Client: The target is the DUF2262 domain-containing protein from Pseudoglutamicibacter cumminsii: MNYEFHDFETLVEIPGEGQVRLILSDDLDAAYAPLSPEMTARIAEALEKAPEWLAVARQRIREEFPDGEEPELTSVCVLSEPPEPLRFGVSFWLAEDRDHGRGLQFAATETEGYTVVEYGGAEVAFY

The starting minibinder is: MTKEERKERLEKLKKRYKRLSEEMKFYQDNSPNKESPSYLKVIMYLRARLKRLKERIEELEAAL

Structure prediction before any mutation:
């Protein structure tokens, strides 16, 4: 899979979610250079596993809004680069808080688990 | 990060902040339906991005 970013962003297709913004954090050296094959592969794997971390993210949002409508995924932001473990943020739009949405950060484990390490308004996804 | 590298990134971030600010204003000025989910999602996204960019710009400026 090849990604071409313009101004740190590109559009990607996530099955069941449609087109979603994929962003490279401006803190990364990778955001200022062509992506390495290693970086491309880690991004592709994270997007392939979207059903797993979407379930975790939506459950976390449901803890705050138990009667809310399904949150809509709006972006995925890559927050780390090799050799650091994968860290990424995700942002959601919700009817219950249309102006702020919600954002989460995930740390991936060695065994394919995803841990929520931050939660807040949509901007949290981009830290 | 070297001081020269920090200055270069600061200028790139300032340009990006300006472009995203102009994009948000364009959407706000030109959307036919500001209650639509598609409009609201874009504005939420841009506002969140701008908030983080402003914080990064301030951090880089303080480190210079």
């Amino acid at each position: 899979m090849n990604y071409e970013f313009h101004d740190f962003e590109t559009l990607v297709e996530i099955p069941g979610e449609g087109q979603v913004r994929l962003i490279l954090s401006d803190d990364l050296d990778a955001a200022y250079a062509p992506l390495s094959p290693e970086m491309t592969a880690r991004i592709a794997e994270a997007l392939e596993k979207a059903p797993e971390w979407l379930a975790v993210a939506r459950q976390r949002i449901r803890e705050e809004f138990p009667d809310g409508e399904e949150p809509e995924l709006t972006s995925v932001c890559v927050l780390s680069e090799p050799p650091e473990p994968l860290r990424f943020g995700v942002s959601f739009w919700l009817a219950e808080d249309r102006d702020h949405g919600r954002g989460l950060q995930f740390a991936a484990t060695e065994t394919e688990g995803y841990t929520v390490v931050e939660y807040g308004g949509a901007e949290v996804a981009f830290y | 990060m070297t001081k020269e590298e920090r200055k270069e990134r600061l200028e790139k971030l300032k340009k990006r902040y300006k472009r995203l600010s102009e994009e948000m204003k364009f959407y706000q000025d030109n959307s036919p339906n500001k209650e639509s989910p598609s409009y609201l999602k874009v504005i939420m996204y841009l506002r969140a991005r701008l908030k983080r960019l402003k914080e990064r710009i301030e951090e880089l400026e303080a480190a210079l």

Consultant: Every structure and every effect on binding described here comes from computation rather than experiment.

Client: What does the first candidate, R16K in the binder's helix 1, do?

Consultant: It gives a predicted gain and becomes the parent sequence. Lysine keeps arginine's salt bridge to target E9 and hydrogen bond to the D7 backbone, while losing contact with F8. These contacts don't explain the improvement.

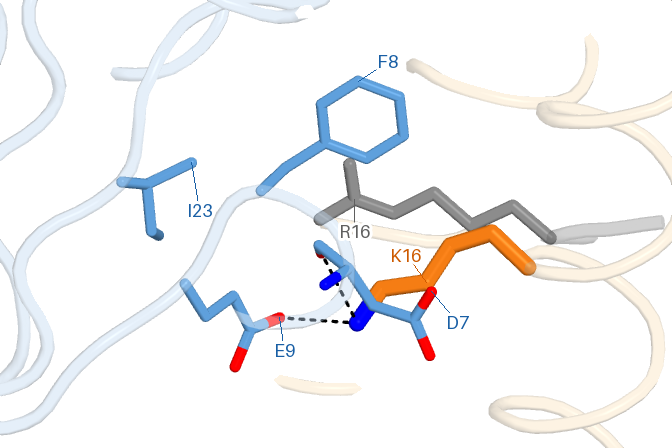
R16K beside target D7, F8 and E9, with the old side chain gray, the new one orange and target residues blue. Here and below, any dashes link polar atoms that lie close in one sampled model; the text follows the consensus of the predictions, so the two can differ.

Client: What about R19K in helix 1, with L40S and R49M in helix 2?

Consultant: This candidate comes out ahead in the prediction, and all three carry forward. K19 still pairs with target D7, and S40 replaces leucine's packing against W93 with a hydrogen bond. M49 gives up a salt bridge to target E9 but stays against I23 and F126, plausible company for a nonpolar chain. No single mutation can take the credit.

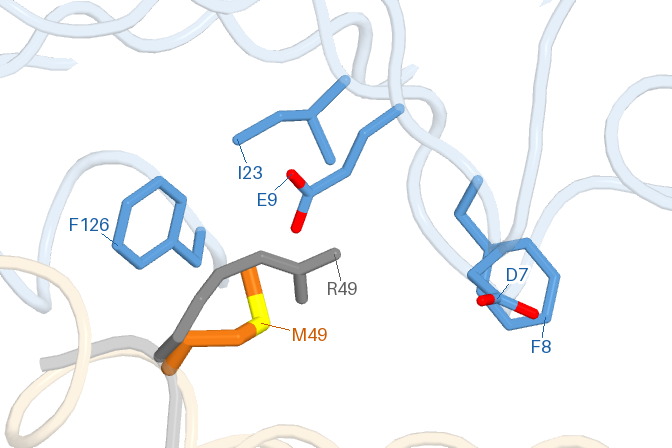
R49M near target E9, I23 and F126.

Client: And E35D in the loop, with M44I and R52S in helix 2?

Consultant: A large predicted loss, so the parent sequence stays. D35 keeps its backbone hydrogen bond to target R98. M44 reaches target T74, F92, W93, H100 and A122, whereas branched isoleucine meets only R98, D99 and H100. S52 loses arginine's salt bridges to target D26 and D27 and its hold on F126. Either of these last two mutations could be costly.

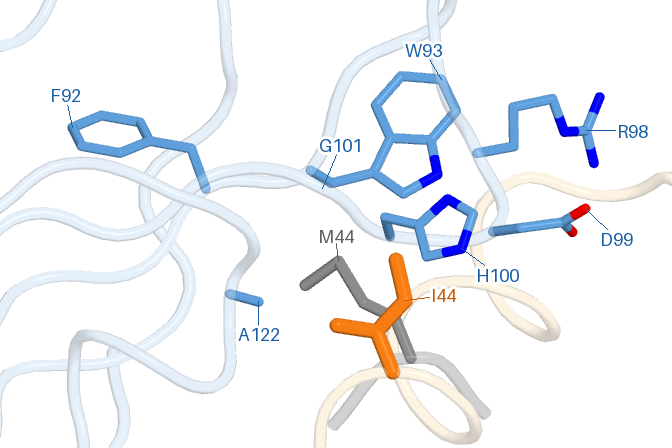
M44I among target F92, W93, H100 and A122.

Client: How do V42Q, M44I and K51L fare, all in helix 2?

Consultant: They come out behind in the prediction and are dropped. Q42 adds a hydrogen bond to target R21, and position 51 only grazes the target before and after. I44 again loses target T74, F92, W93 and A122, making it the likeliest cause.

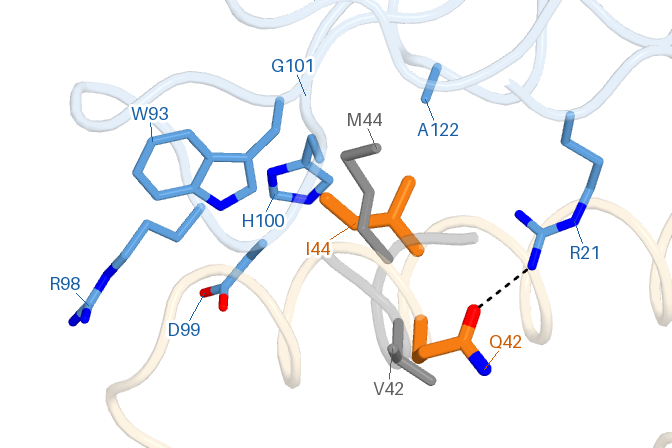
M44I and V42Q with target R21, W93, H100 and A122.

Client: What happens with R52K and E55D, further along that helix?

Consultant: The pair brings a predicted gain and joins the parent sequence. K52 still bridges target D26 and D27 and lies against F126 and Y127, though the hydrogen bond to the F126 backbone goes. D55, like glutamate, hydrogen-bonds to target Y127. Both charges are preserved, and the contacts leave the gain unexplained.

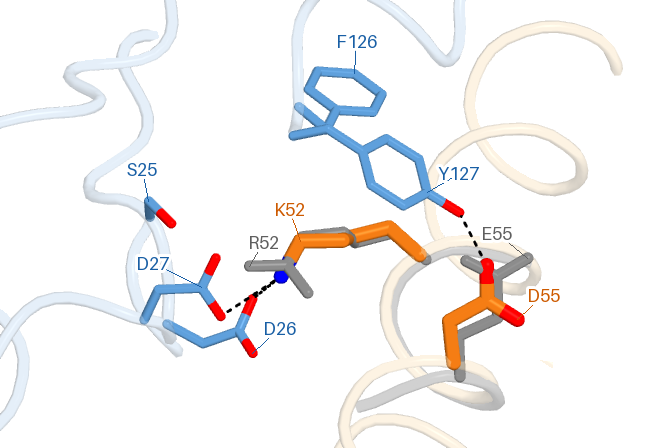
R52K and E55D near target D26, D27, F126 and Y127.

Client: What about K41P, early in helix 2?

Consultant: That is a predicted loss, and it is discarded. Proline still touches target W93 but loses lysine's salt bridge to E72. Nearby, binder S36 and S40 lose their hydrogen bonds to target R98 and W93, so the rigid ring may distort the start of the helix.

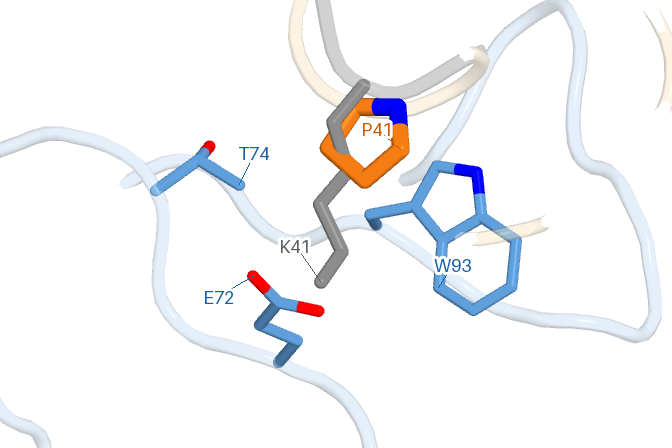
K41P beside target E72, T74 and W93.

Client: And L13M in helix 1 with M44K?

Consultant: The prediction puts this candidate far behind the parent sequence. M13 keeps leucine's contact with target D26 but loses F8. K44 hydrogen-bonds to target T74 and loses F92. Placing a charge in methionine's partly aromatic pocket is probably unfavorable, although L13M may contribute.

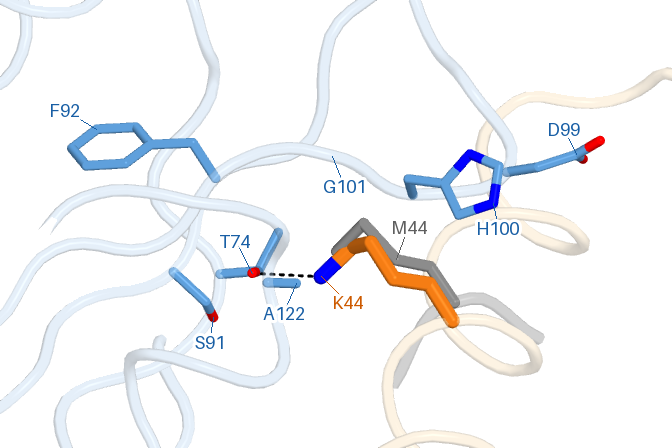
M44K among target T74, F92, H100 and A122.

Client: What does E35D do when paired with M49D?

Consultant: It produces a large predicted loss, and neither is kept. D35 again holds target R98 through its backbone. D49 gains a salt bridge to target R21, but abandons I23 and F126 and sits near the like-charged E9. Binder M44 also loses part of its pocket. Repulsion and lost packing plausibly outweigh the new pairing.

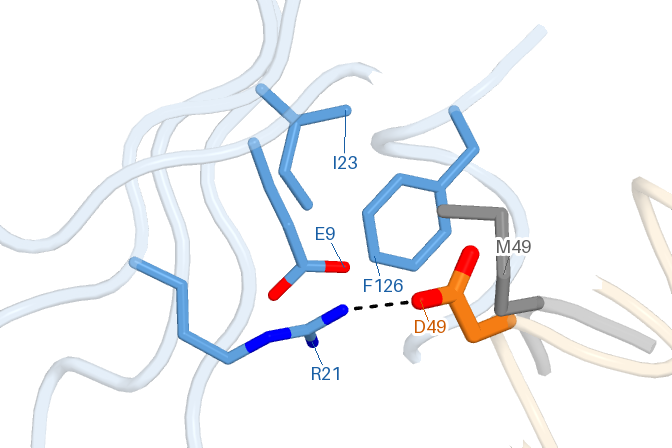
M49D near target E9, R21, I23 and F126.

Client: How about P37L and S40L at the start of helix 2?

Consultant: They come out about level in the prediction, so the parent sequence stands. Both leucines rest against target W93, and L37 also reaches E72. The extra packing may be offset by lost hydrogen bonds to target W93 and R98 and the loss of binder K41's salt bridge.

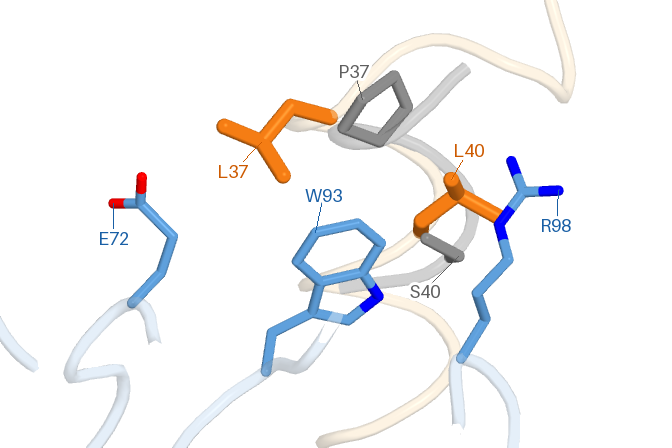
S40L and P37L around target E72, W93 and R98.

Client: And P37H alone?

Consultant: The prediction is essentially unchanged, and proline stays. Histidine keeps the contact with target W93 and adds a hydrogen bond to E72, which may be worth little if water competes for it.

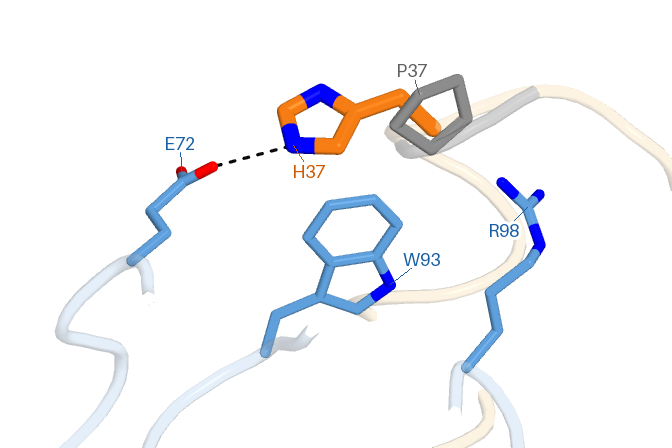
P37H beside target E72, W93 and R98.

Client: What about K19Y with D55E?

Consultant: Together they come out behind in the prediction and are set aside. Y19 loses lysine's salt bridge to target D7 and finds no lasting partner. E55 keeps aspartate's hydrogen bond to target Y127. The missing charge is the more visible explanation, but the longer acid could matter too.

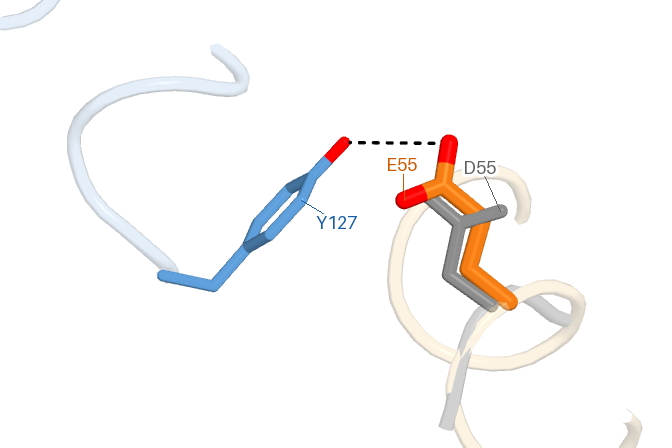
D55E beside target Y127.

Client: How does R9F in helix 1 fare with Y45T and M49F?

Consultant: The predicted loss is large, and the parent sequence remains. F9 still touches target Y32 but cannot form arginine's salt bridge to D29. Small T45 gives up tyrosine's hydrogen bond to target E9 and its packing against R21 and F126. F49 retains target I23 and F126, so the other two look more suspect.

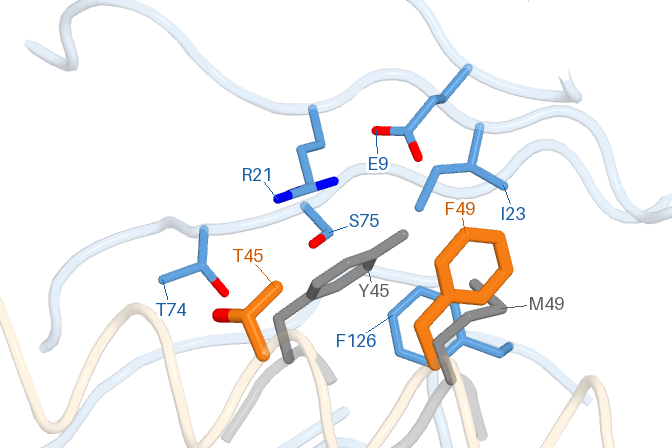
Y45T and M49F near target E9, R21, I23 and F126.

Client: What does E35Y do in the loop?

Consultant: It makes no real predicted difference and isn't adopted. Both residues hydrogen-bond to target R98 through the backbone, which probably explains why the side chain matters so little.

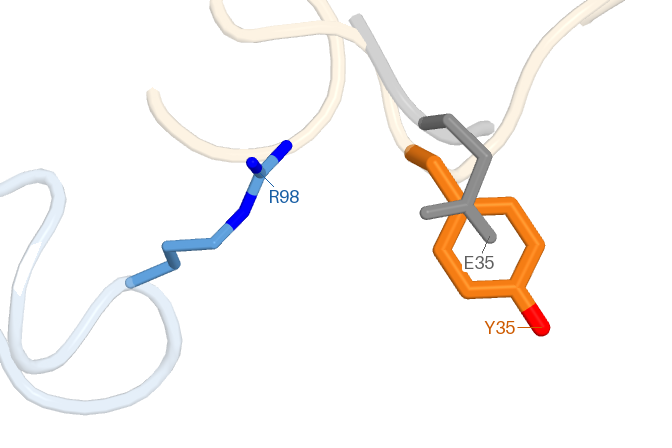
E35Y beside target R98.

Client: And S36H in the loop, with K52E and D55E?

Consultant: This candidate falls far behind in the prediction and is dropped. E52 reverses the charge that paired with target D26 and D27, losing both salt bridges and the F126 contact. That is a likely cause, but H36 also loses the backbone hydrogen bond to target R98, and E55 lets go of Y127.

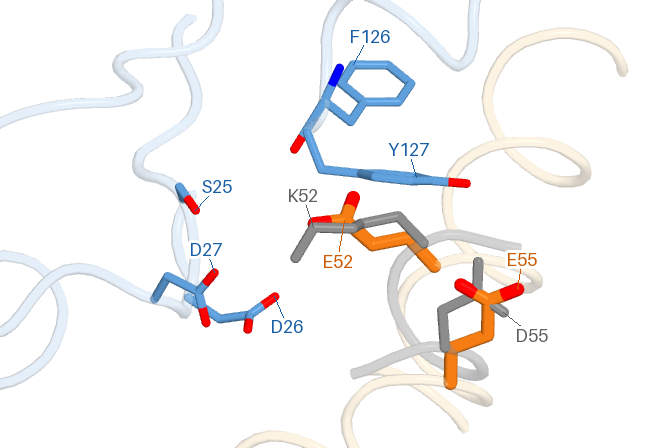
K52E and D55E near target D26, D27, F126 and Y127.

Client: What about Y45Q, in the middle of helix 2?

Consultant: It is roughly a predicted tie, so tyrosine stays. Glutamine leaves target E9 and F126 but hydrogen-bonds to R21, S75 and the T74 backbone. Those bonds seem to compensate for the missing ring.

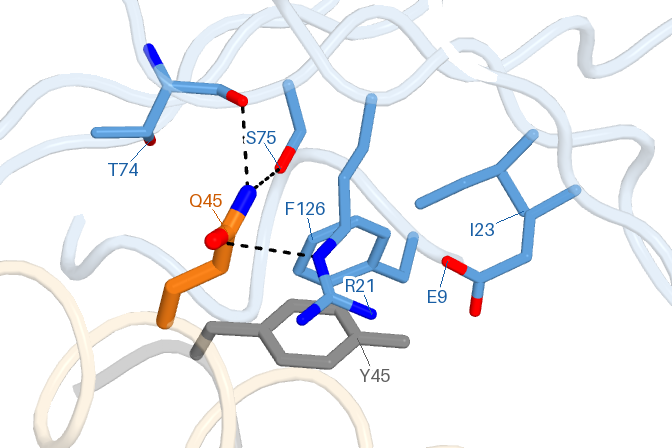
Y45Q among target E9, R21, T74, S75 and F126.

Client: And K41V?

Consultant: The prediction hardly moves, and the parent sequence keeps lysine. Valine touches target W93 without the salt bridge to E72. That bridge therefore looks dispensable, suggesting proline's earlier cost came from its effect on the helix.

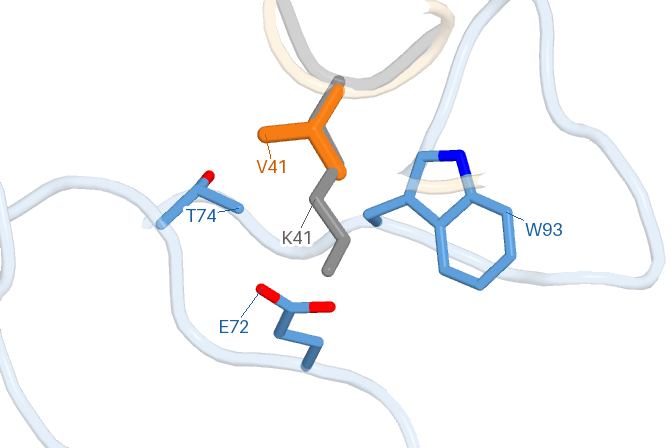
K41V beside target E72, T74 and W93.

Client: What does R9Y do by itself?

Consultant: It causes a large predicted loss and is discarded. Tyrosine hydrogen-bonds to target D26 but loses arginine's salt bridge to D29 and contact with Y32. Binder K12 and L13 lose target contacts too, so R9 appears to anchor this stretch of helix 1.

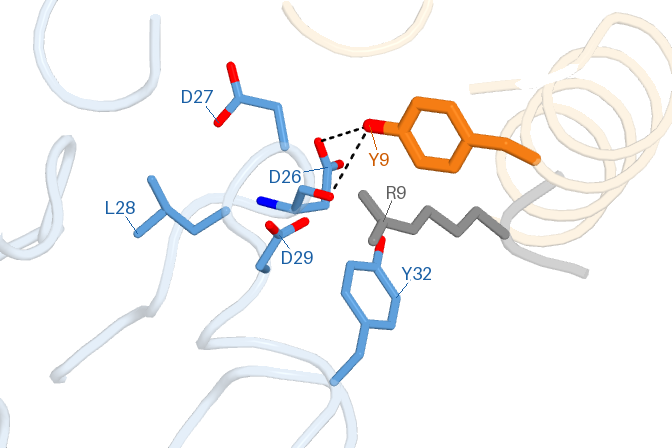
R9Y near target D26, D29 and Y32.

Client: How about R9M, K19V and K51S?

Consultant: They come out far behind in the prediction and aren't kept. M9 touches target Y32 without bridging D29, V19 loses D7, and S51 gives up E123 and the hydrogen bond to Y127. Removing three positive charges from an acidic interface plausibly hurts, though their shares can't be separated.

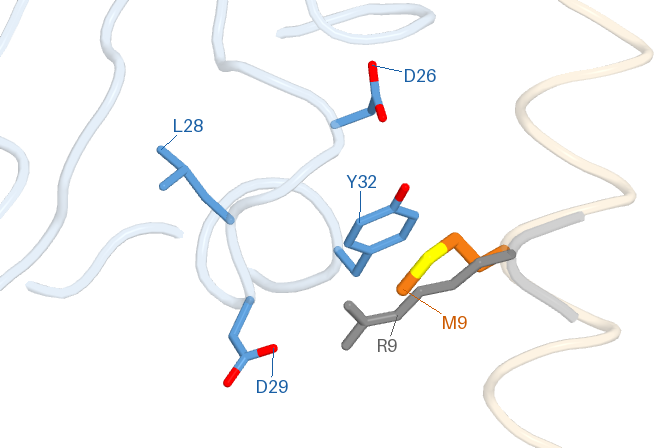
R9M near target D26, D29 and Y32.

Client: Which design is best overall?

Consultant: The one carrying R16K, R19K, L40S, R49M, R52K and E55D, a large predicted gain over the start, with a confidently modelled interface: MTKEERKERLEKLKKKYKKLSEEMKFYQDNSPNKESPSYSKVIMYLRAMLKKLKDRIEELEAAL

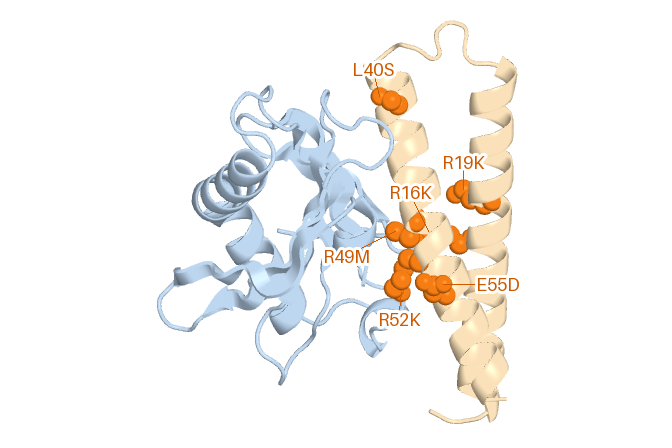
The final complex, with the target pale blue, the binder pale orange and side chains that differ from the start as orange spheres.

Client: What does this target want from a binder?

Consultant: The predictions favor positive side chains facing its acids: binder R9 at target D29, K16 at E9, K19 at D7, and K52 at D26 and D27. They also favor flexible, nonpolar methionine at binder 44, against target F92, W93 and A122, and at 49, against I23 and F126. Binder 45 can be tyrosine or glutamine, S40 and D55 supply hydrogen bonds to target W93 and Y127, and binder 35, 37 and 41 tolerate some variety.

The predictions argue against tyrosine at binder 9 and proline at 41, each tested alone. From combined mutations, and so less certainly, they also disfavor other uncharged residues at 9 or 19, isoleucine or lysine at 44, an acid at 49, and serine or glutamate at 52.